A three-helix minibinder against a Vibrio DUF1801 domain

The surface that the binder covers on this DUF1801 domain-containing protein from Vibrio is built mostly from strands and their connecting loops. It is rich in lysine and arginine, with exposed aromatic rings alongside. The structures and binding effects described here all come from computation, and none has been measured.

Target sequence: MMIETDSQIENLLSDFKMTNLELFQVITELRKTVKESLPTIEEAVKYGGLVFLKEGELLGGIFLRKAFVTMEFSFGNELQDPNNLLEGTGKFRRNIKFRNLDDIDTKLAKYYIEQVYT

Starting binder, 75 residues: NEEDYEPTEGEKKAIRLAKEIYEKLEKGEKVGKTAEEIDNIADSLTSVLMTIKDEEFGEELEKILKRLIKEAFNQ

The predicted pose of the binder on its target:
Amino acid sequence: MMIETDSQIENLLSDFKMTNLELFQVITELRKTVKESLPTIEEAVKYGGLVFLKEGELLGGIFLRKAFVTMEFSFGNELQDPNNLLEGTGKFRRNIKFRNLDDIDTKLAKYYIEQVYT
Amino acid sequence: NEEDYEPTEGEKKAIRLAKEIYEKLEKGEKVGKTAEEIDNIADSLTSVLMTIKDEEFGEELEKILKRLIKEAFNQ
Repeated sequence: MMIETDSQIENLLSDFKMTNLELFQVITELRKTVKESLPTIEEAVKYGGLVFLKEGELLGGIFLRKAFVTMEFSFGNELQDPNNLLEGTGKFRRNIKFRNLDDIDTKLAKYYIEQVYT
Repeated sequence: NEEDYEPTEGEKKAIRLAKEIYEKLEKGEKVGKTAEEIDNIADSLTSVLMTIKDEEFGEELEKILKRLIKEAFNQ
């Protein structure tokens, strides 16, 4: 339900903030970028993180770890990656690890996020 | 139809890894030597969970993931 999902997201983000304020700020900026770049994207809490869906399909997620924030791209194999910044060796999925706010720009987060619908 | 579905090699690896993690957690053994090693294992398991269609199995693996993430923060 939309009301339950919003409460779950608020609780998740509160837990992240209490766990690691600096990485929480990374998550908040990535979330903002996702919502600005991907109109109509849906959000949910799954797997201990913030996942993104379109028409019921999981397209990616943002996950707090001890040392970094991981952003997953479900179909990362389809993203253009000229600077070889995507990690992962599976058939479809790729990720980028963000250790601080500067990484959002230097690892080109917006560039990859904008491609998710294409 | 769906009965011919074979798990990917990544799914098979993640399932084997999840079983090893579960056994260590039940015995109270350390899962990884460093927090970063545990973080990478958690990333691998999360990636597989997002592809699993069996809800009951997915829920059981998610419990293991939550314990693993907590273990990383104890390092």

In the starting model, binder helix 2 makes most of the contacts, with help from helix 3. Every swap is in the binder, and each variant is built on and compared with the current lead, initially the starting design.

Variant 1. F73L, set against the starting design, is predicted to bind tighter. At the end of helix 3, F73 lies against target T19, R65 and K66. Leucine gives up T19, keeps the other two, and adds a hydrogen bond from its backbone to K66. Binder I38 also reaches K66, while M50 loses target G60 and E62 loses its hydrogen bond to the backbone of target Y47. The smaller hydrophobic side chain may let the helix end settle better against K66. F73L is carried forward.

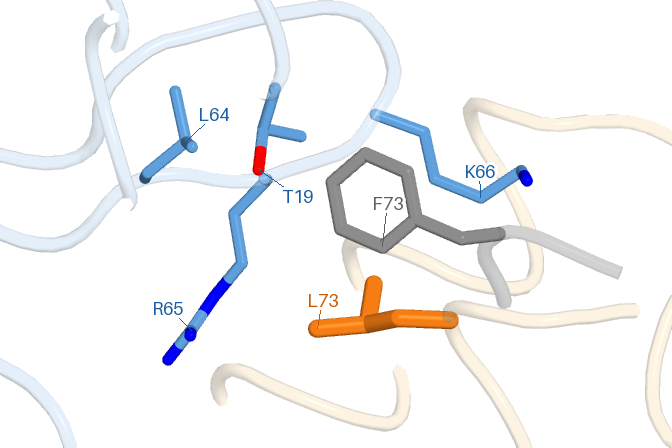
F73L beside target T19, L64, R65 and K66, with the old side chain in gray, the new one in orange and target residues in blue. In every panel, a dashed line is a polar contact in that particular model; the discussion ignores those that don't recur across predictions.

Variant 2. If E62R and L73R are introduced, the predicted verdict for binding is severe impairment. In the lead, these helix 3 residues meet different patches: E62 grazes target Y47, and L73 rests against target R65 and K66. The variant cannot be placed reliably, so its contacts are unknown. Repulsion between the added arginines and a basic surface is a plausible cause, especially at position 73. Neither swap is kept.

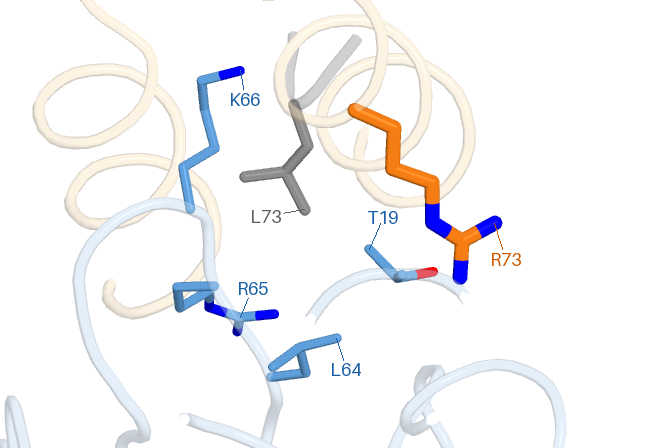
L73R near target T19, L64, R65 and K66, with the variant overlaid on the lead's pose.

Variant 3. Under A35G and M50I, both in helix 2, computed affinity drops sharply. A35 sits against target K66, which glycine only brushes. M50 reaches target Y47, F63, E72 and R93, whereas isoleucine contacts L58 and S74 instead. Among other shifts, binder I38 loses target K66 and A42 loses target R65. A short, branched side chain probably cannot follow methionine's path, and glycine may loosen the helix, but the two effects cannot be separated. The lead stands.

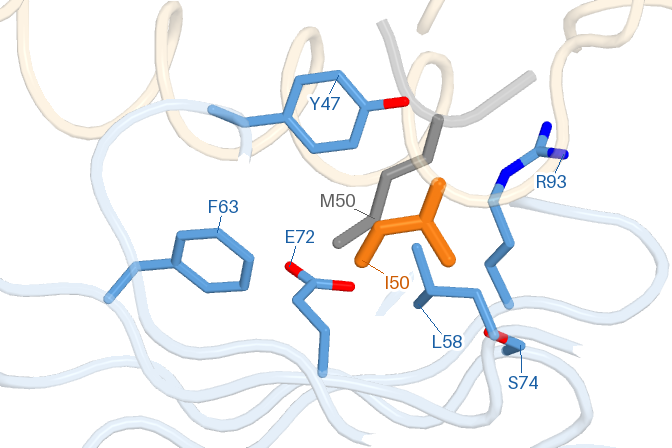
M50I among target Y47, L58, F63, E72, S74 and R93.

Variant 4. The D39Y and S47D variant is expected to bind far more weakly than the current lead. On helix 2, D39 nestles against target R65, K66 and F68 and hydrogen-bonds to the backbone of K66 and A67. Binder S47 hydrogen-bonds to target R93. No dependable pose emerges after the swaps. Tyrosine may be too large for the loop around D39, and aspartate at 47 would lie near acidic target E72 as well as R93. Both are dropped.

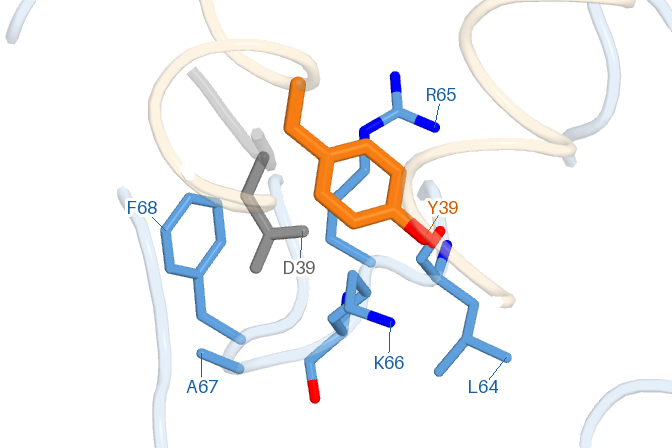
D39Y by target L64, R65, K66, A67 and F68, superimposed on the lead's pose.

Variant 5. With I69M, the modelled verdict is a large loss of binding. I69, in helix 3, makes only glancing contact with target R65, and methionine has no persistent target contact. Binder E62 regains its hydrogen bond to the backbone of target Y47. These small changes do not explain so large a penalty, though isoleucine may help hold the binder's helices together. I69 stays.

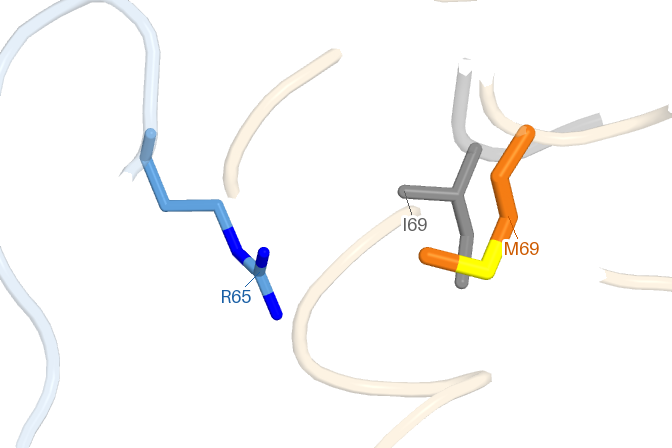
I69M next to target R65.

Variant 6. Under D39F and D43H, predicted affinity falls steeply. These aspartates sit one turn apart on helix 2. D39 engages the target loop from R65 to F68, while D43 forms salt bridges with target R65 and K97 and a hydrogen bond with T70. The variant has no trustworthy placement. Replacing two compact carboxylates with rings probably spoils both the charge pairing and the fit. The lead is unchanged.

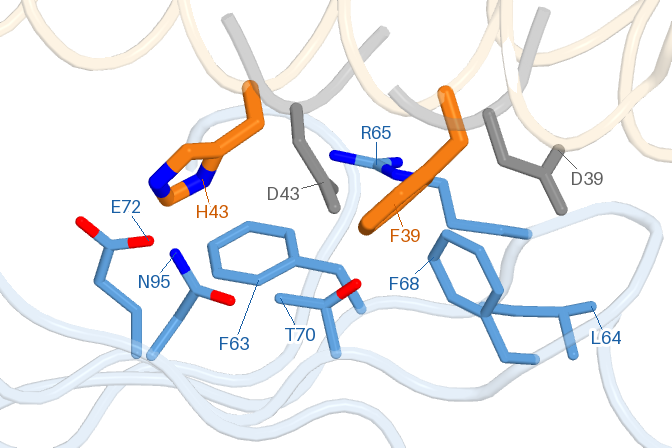
D39F and D43H overlaid on the lead's pose, with target F63, L64, R65, F68, T70, E72 and N95.

Variant 7. S47D with E62R is predicted to bind much more weakly than the current lead. The swaps alter the helix 2 serine that hydrogen-bonds to target R93 and the helix 3 glutamate at the edge of target Y47. The binding geometry becomes too uncertain to read. Each swap has now appeared in two unfavorable pairs, but never alone, so either could be responsible. Neither is adopted.

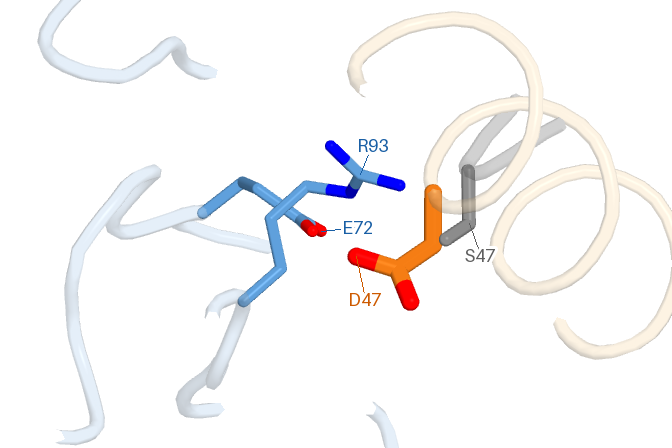
S47D near target E72 and R93, with the variant placed in the lead's pose.

Variant 8. If T46V and T51D are introduced in helix 2, the computed verdict is a large improvement. T46 touches target F63 and hydrogen-bonds to R65. Valine, similar in shape but nonpolar, gives up that bond and contacts both F63 and Y47. At position 51, threonine's hydrogen bond to target R93 becomes a salt bridge from aspartate.

Elsewhere, binder E36, L65 and I69 gain contacts with target F68, Y47 and R65, respectively, while I38 and D39 lose some hold on the loop at target K66 and A67. A hydrophobe against rings and an acid against arginine both make chemical sense, but the credit belongs to the pair. Both swaps join F73L in the lead.

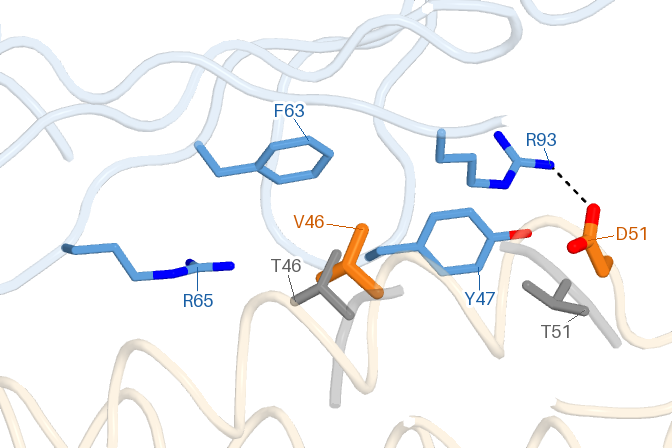
T46V and T51D with target Y47, F63, R65 and R93.

Variant 9. Under D43I and L73W, expected affinity goes down heavily. Isoleucine at 43 touches target F68, T70 and N95, but forfeits the salt bridges to R65 and K97 and the hydrogen bond to T70. Tryptophan at 73 contacts target T19 and K66 without leucine's backbone hydrogen bond to K66. Binder N40 picks up a hydrogen bond to target K97. The new contacts appear to be poor compensation for the lost polar network. Both swaps are discarded.

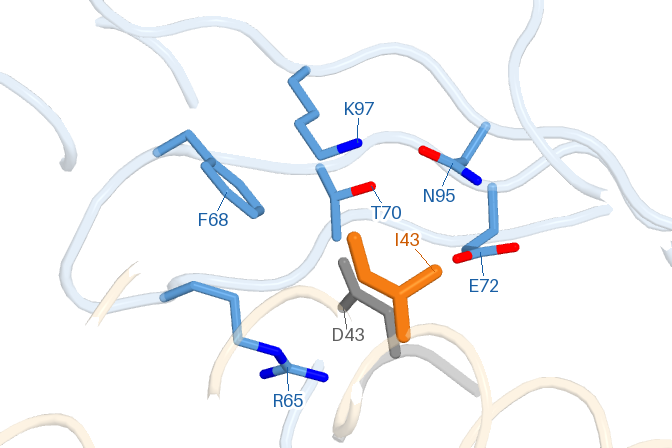
D43I among target R65, F68, T70, E72, N95 and K97.

Variant 10. Against the current lead, the variant with D51S and D54N is modelled as binding far more weakly. D51 supplies the salt bridge to target R93, while D54, in the loop after helix 2, has no lasting target contact. The model cannot settle on a pose for the variant. Losing the bridge is the more direct explanation, although both swaps remove negative charge from a binder facing a basic surface. Both aspartates stay.

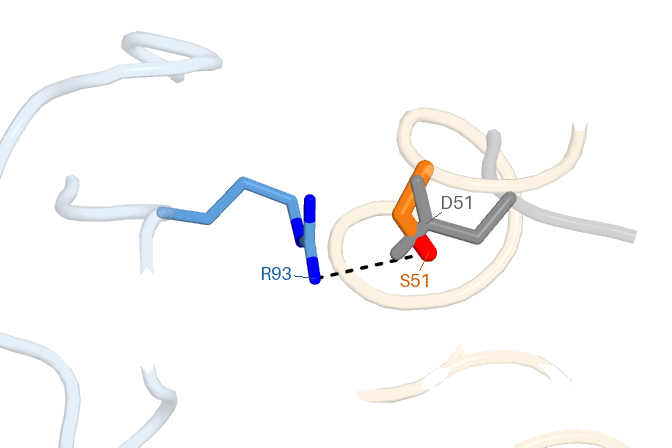
D51S beside target R93.

Variant 11. With A18G, the predicted verdict is strong impairment. Position 18, in helix 1, has no regular contact with the target as either residue. Binder I69 loses target R65, and E62 gains a hydrogen bond to the backbone of target Y47. These distant shifts offer no clear explanation. The lead keeps A18.

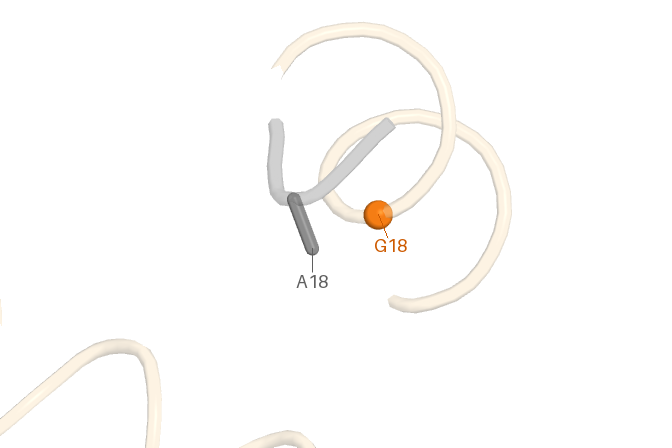
A18G, with no target residue close enough to be drawn.

Variant 12. Under A35I and D39N, computed affinity declines greatly. In the lead, A35 meets target K66, and D39 lies against target R65 and F68 while hydrogen-bonding to the K66 backbone. The variant yields no convincing complex. Isoleucine may crowd K66, and asparagine keeps aspartate's size but lacks its charge beside a basic loop. Neither swap goes forward.

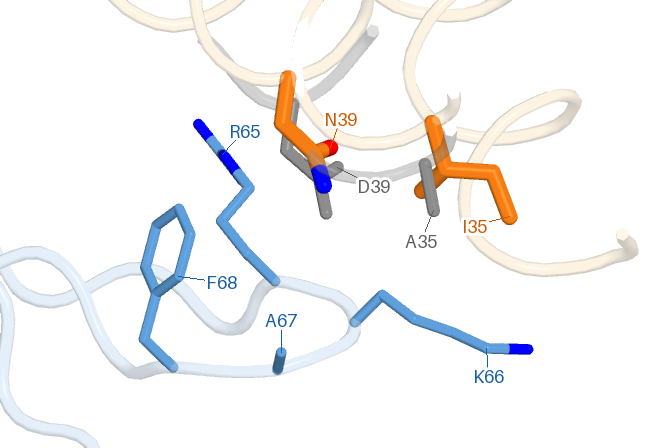
D39N and A35I with target R65, K66, A67 and F68.

Variant 13. The K27N and D43Y variant is expected to bind much less tightly than the current lead. K27, in helix 1, does not consistently touch the target, whereas D43 links target R65, T70 and K97. No reliable binding mode is found. D43Y is the likelier cause, since every variant that replaces this aspartate fares badly, though each carries a second swap. The lead is retained.

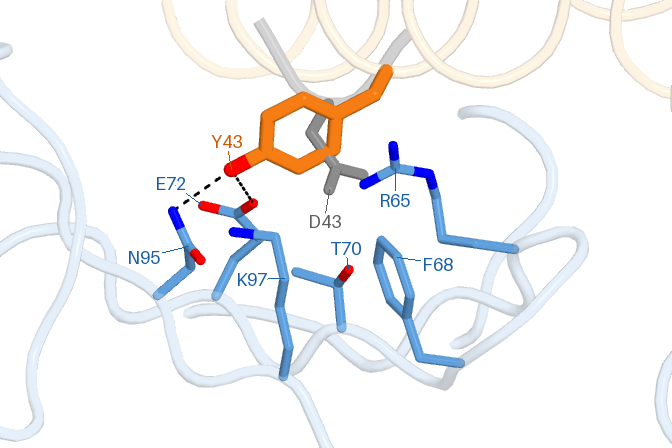
D43Y laid over the lead's pose, near target R65, F68, T70, E72, N95 and K97.

Variant 14. If K13E and A18G are introduced, the modelled verdict is improvement. Neither helix 1 position has a stable target contact before or after. However, binder Y5, in the N-terminal loop, now lies against target K91 and F92 and hydrogen-bonds to the K91 backbone. Binder V46 loses target Y47, and M50 loses target E72.

Since A18G alone is unfavorable on the same lead, K13E makes the difference, at least with glycine at 18. The charge reversal may help the binder's N-terminal region approach the basic target loop. Whether A18G contributes anything is unknown. Both swaps are carried forward.

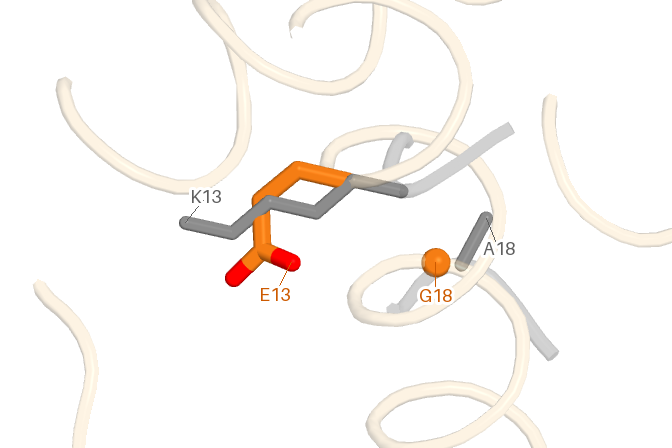
K13E and A18G, with no target residue near enough to show.

Variant 15. Under D39E and E62L, predicted affinity goes down sharply. Glutamate at 39 keeps target R65 and the hydrogen bond to the K66 backbone, but trades contact with F68 for K66. Leucine at 62 touches target Y47, as glutamate does. Binder V46 regains Y47, while A35 loses its contact with target K66 and L73 its hydrogen bond there. The longer acid may displace this loop, or the lost charge at 62 may matter. The lead stands.

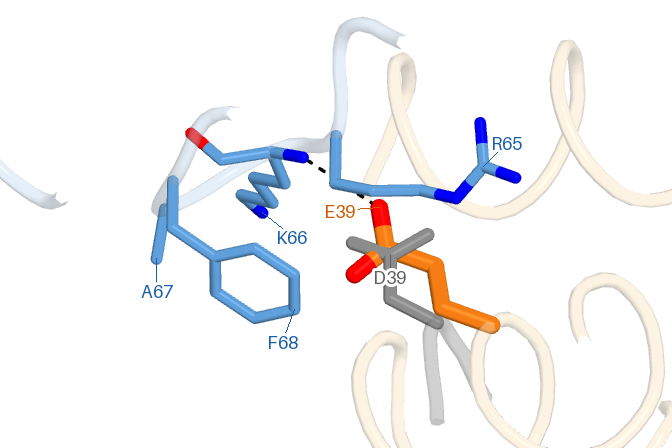
D39E alongside target R65, K66, A67 and F68.

Variant 16. E36L with A72G is computed to bind far more weakly than the current lead. In helix 2, leucine preserves E36's contact with target F68 but cannot form its salt bridge to R99. Position 72, in helix 3, only skims target K66 as either residue. Binder V46, S47 and L73 gain contacts, but Y5 and T8 lose their hydrogen bonds to the backbone of target K91 and T89. The missing bridge and a more flexible helix end could both contribute. Neither swap is kept.

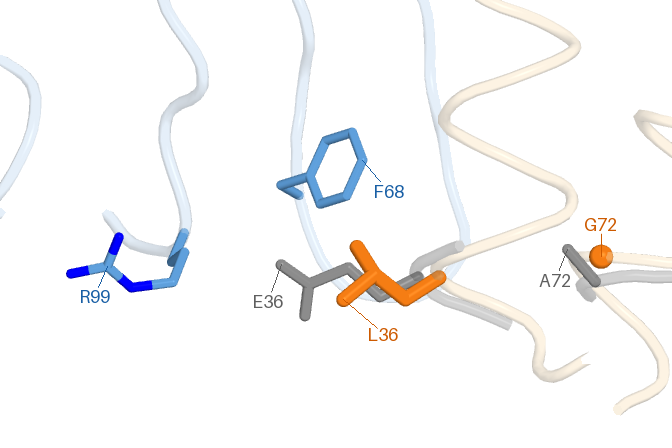
E36L near target F68 and R99.

The best design overall is variant 14, which carries K13E, A18G, T46V, T51D and F73L. It is predicted to bind far better than the start, and its interface is modelled with confidence.

Final binder: NEEDYEPTEGEKEAIRLGKEIYEKLEKGEKVGKTAEEIDNIADSLVSVLMDIKDEEFGEELEKILKRLIKEALNQ

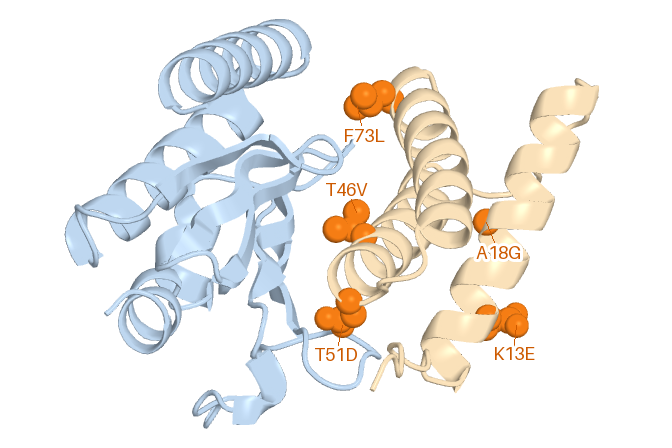
The final complex, with the target in pale blue, the binder in pale orange and side chains that differ from the start as orange spheres.

For this target, the predictions favor an acidic face on helix 2. Binder E36 pairs with target R99, D43 with R65 and K97, and D51 with R93, while the short D39 fits the loop from target R65 to F68. Beside these acids, they favor nonpolar side chains: V46 against target F63, and a long, flexible M50 reaching Y47, L58, F63 and R93. Binder L49, E62 and L65 also cover target Y47.

At the margins, the models prefer alanine at 35 and leucine at 73 beside target K66, and isoleucine at 69 beside target R65. Binder Y5, T8 and E11 extend the interface over the target loop from T89 to F92.

The predictions argue against removing the interface acids, placing rings at 39 or 43, lengthening D39, or adding arginine at 62 and 73. Most of that evidence comes from paired swaps, so the overall pattern is firmer than any single assignment. Positions away from the interface also need checking in combination, as K13E and A18G show.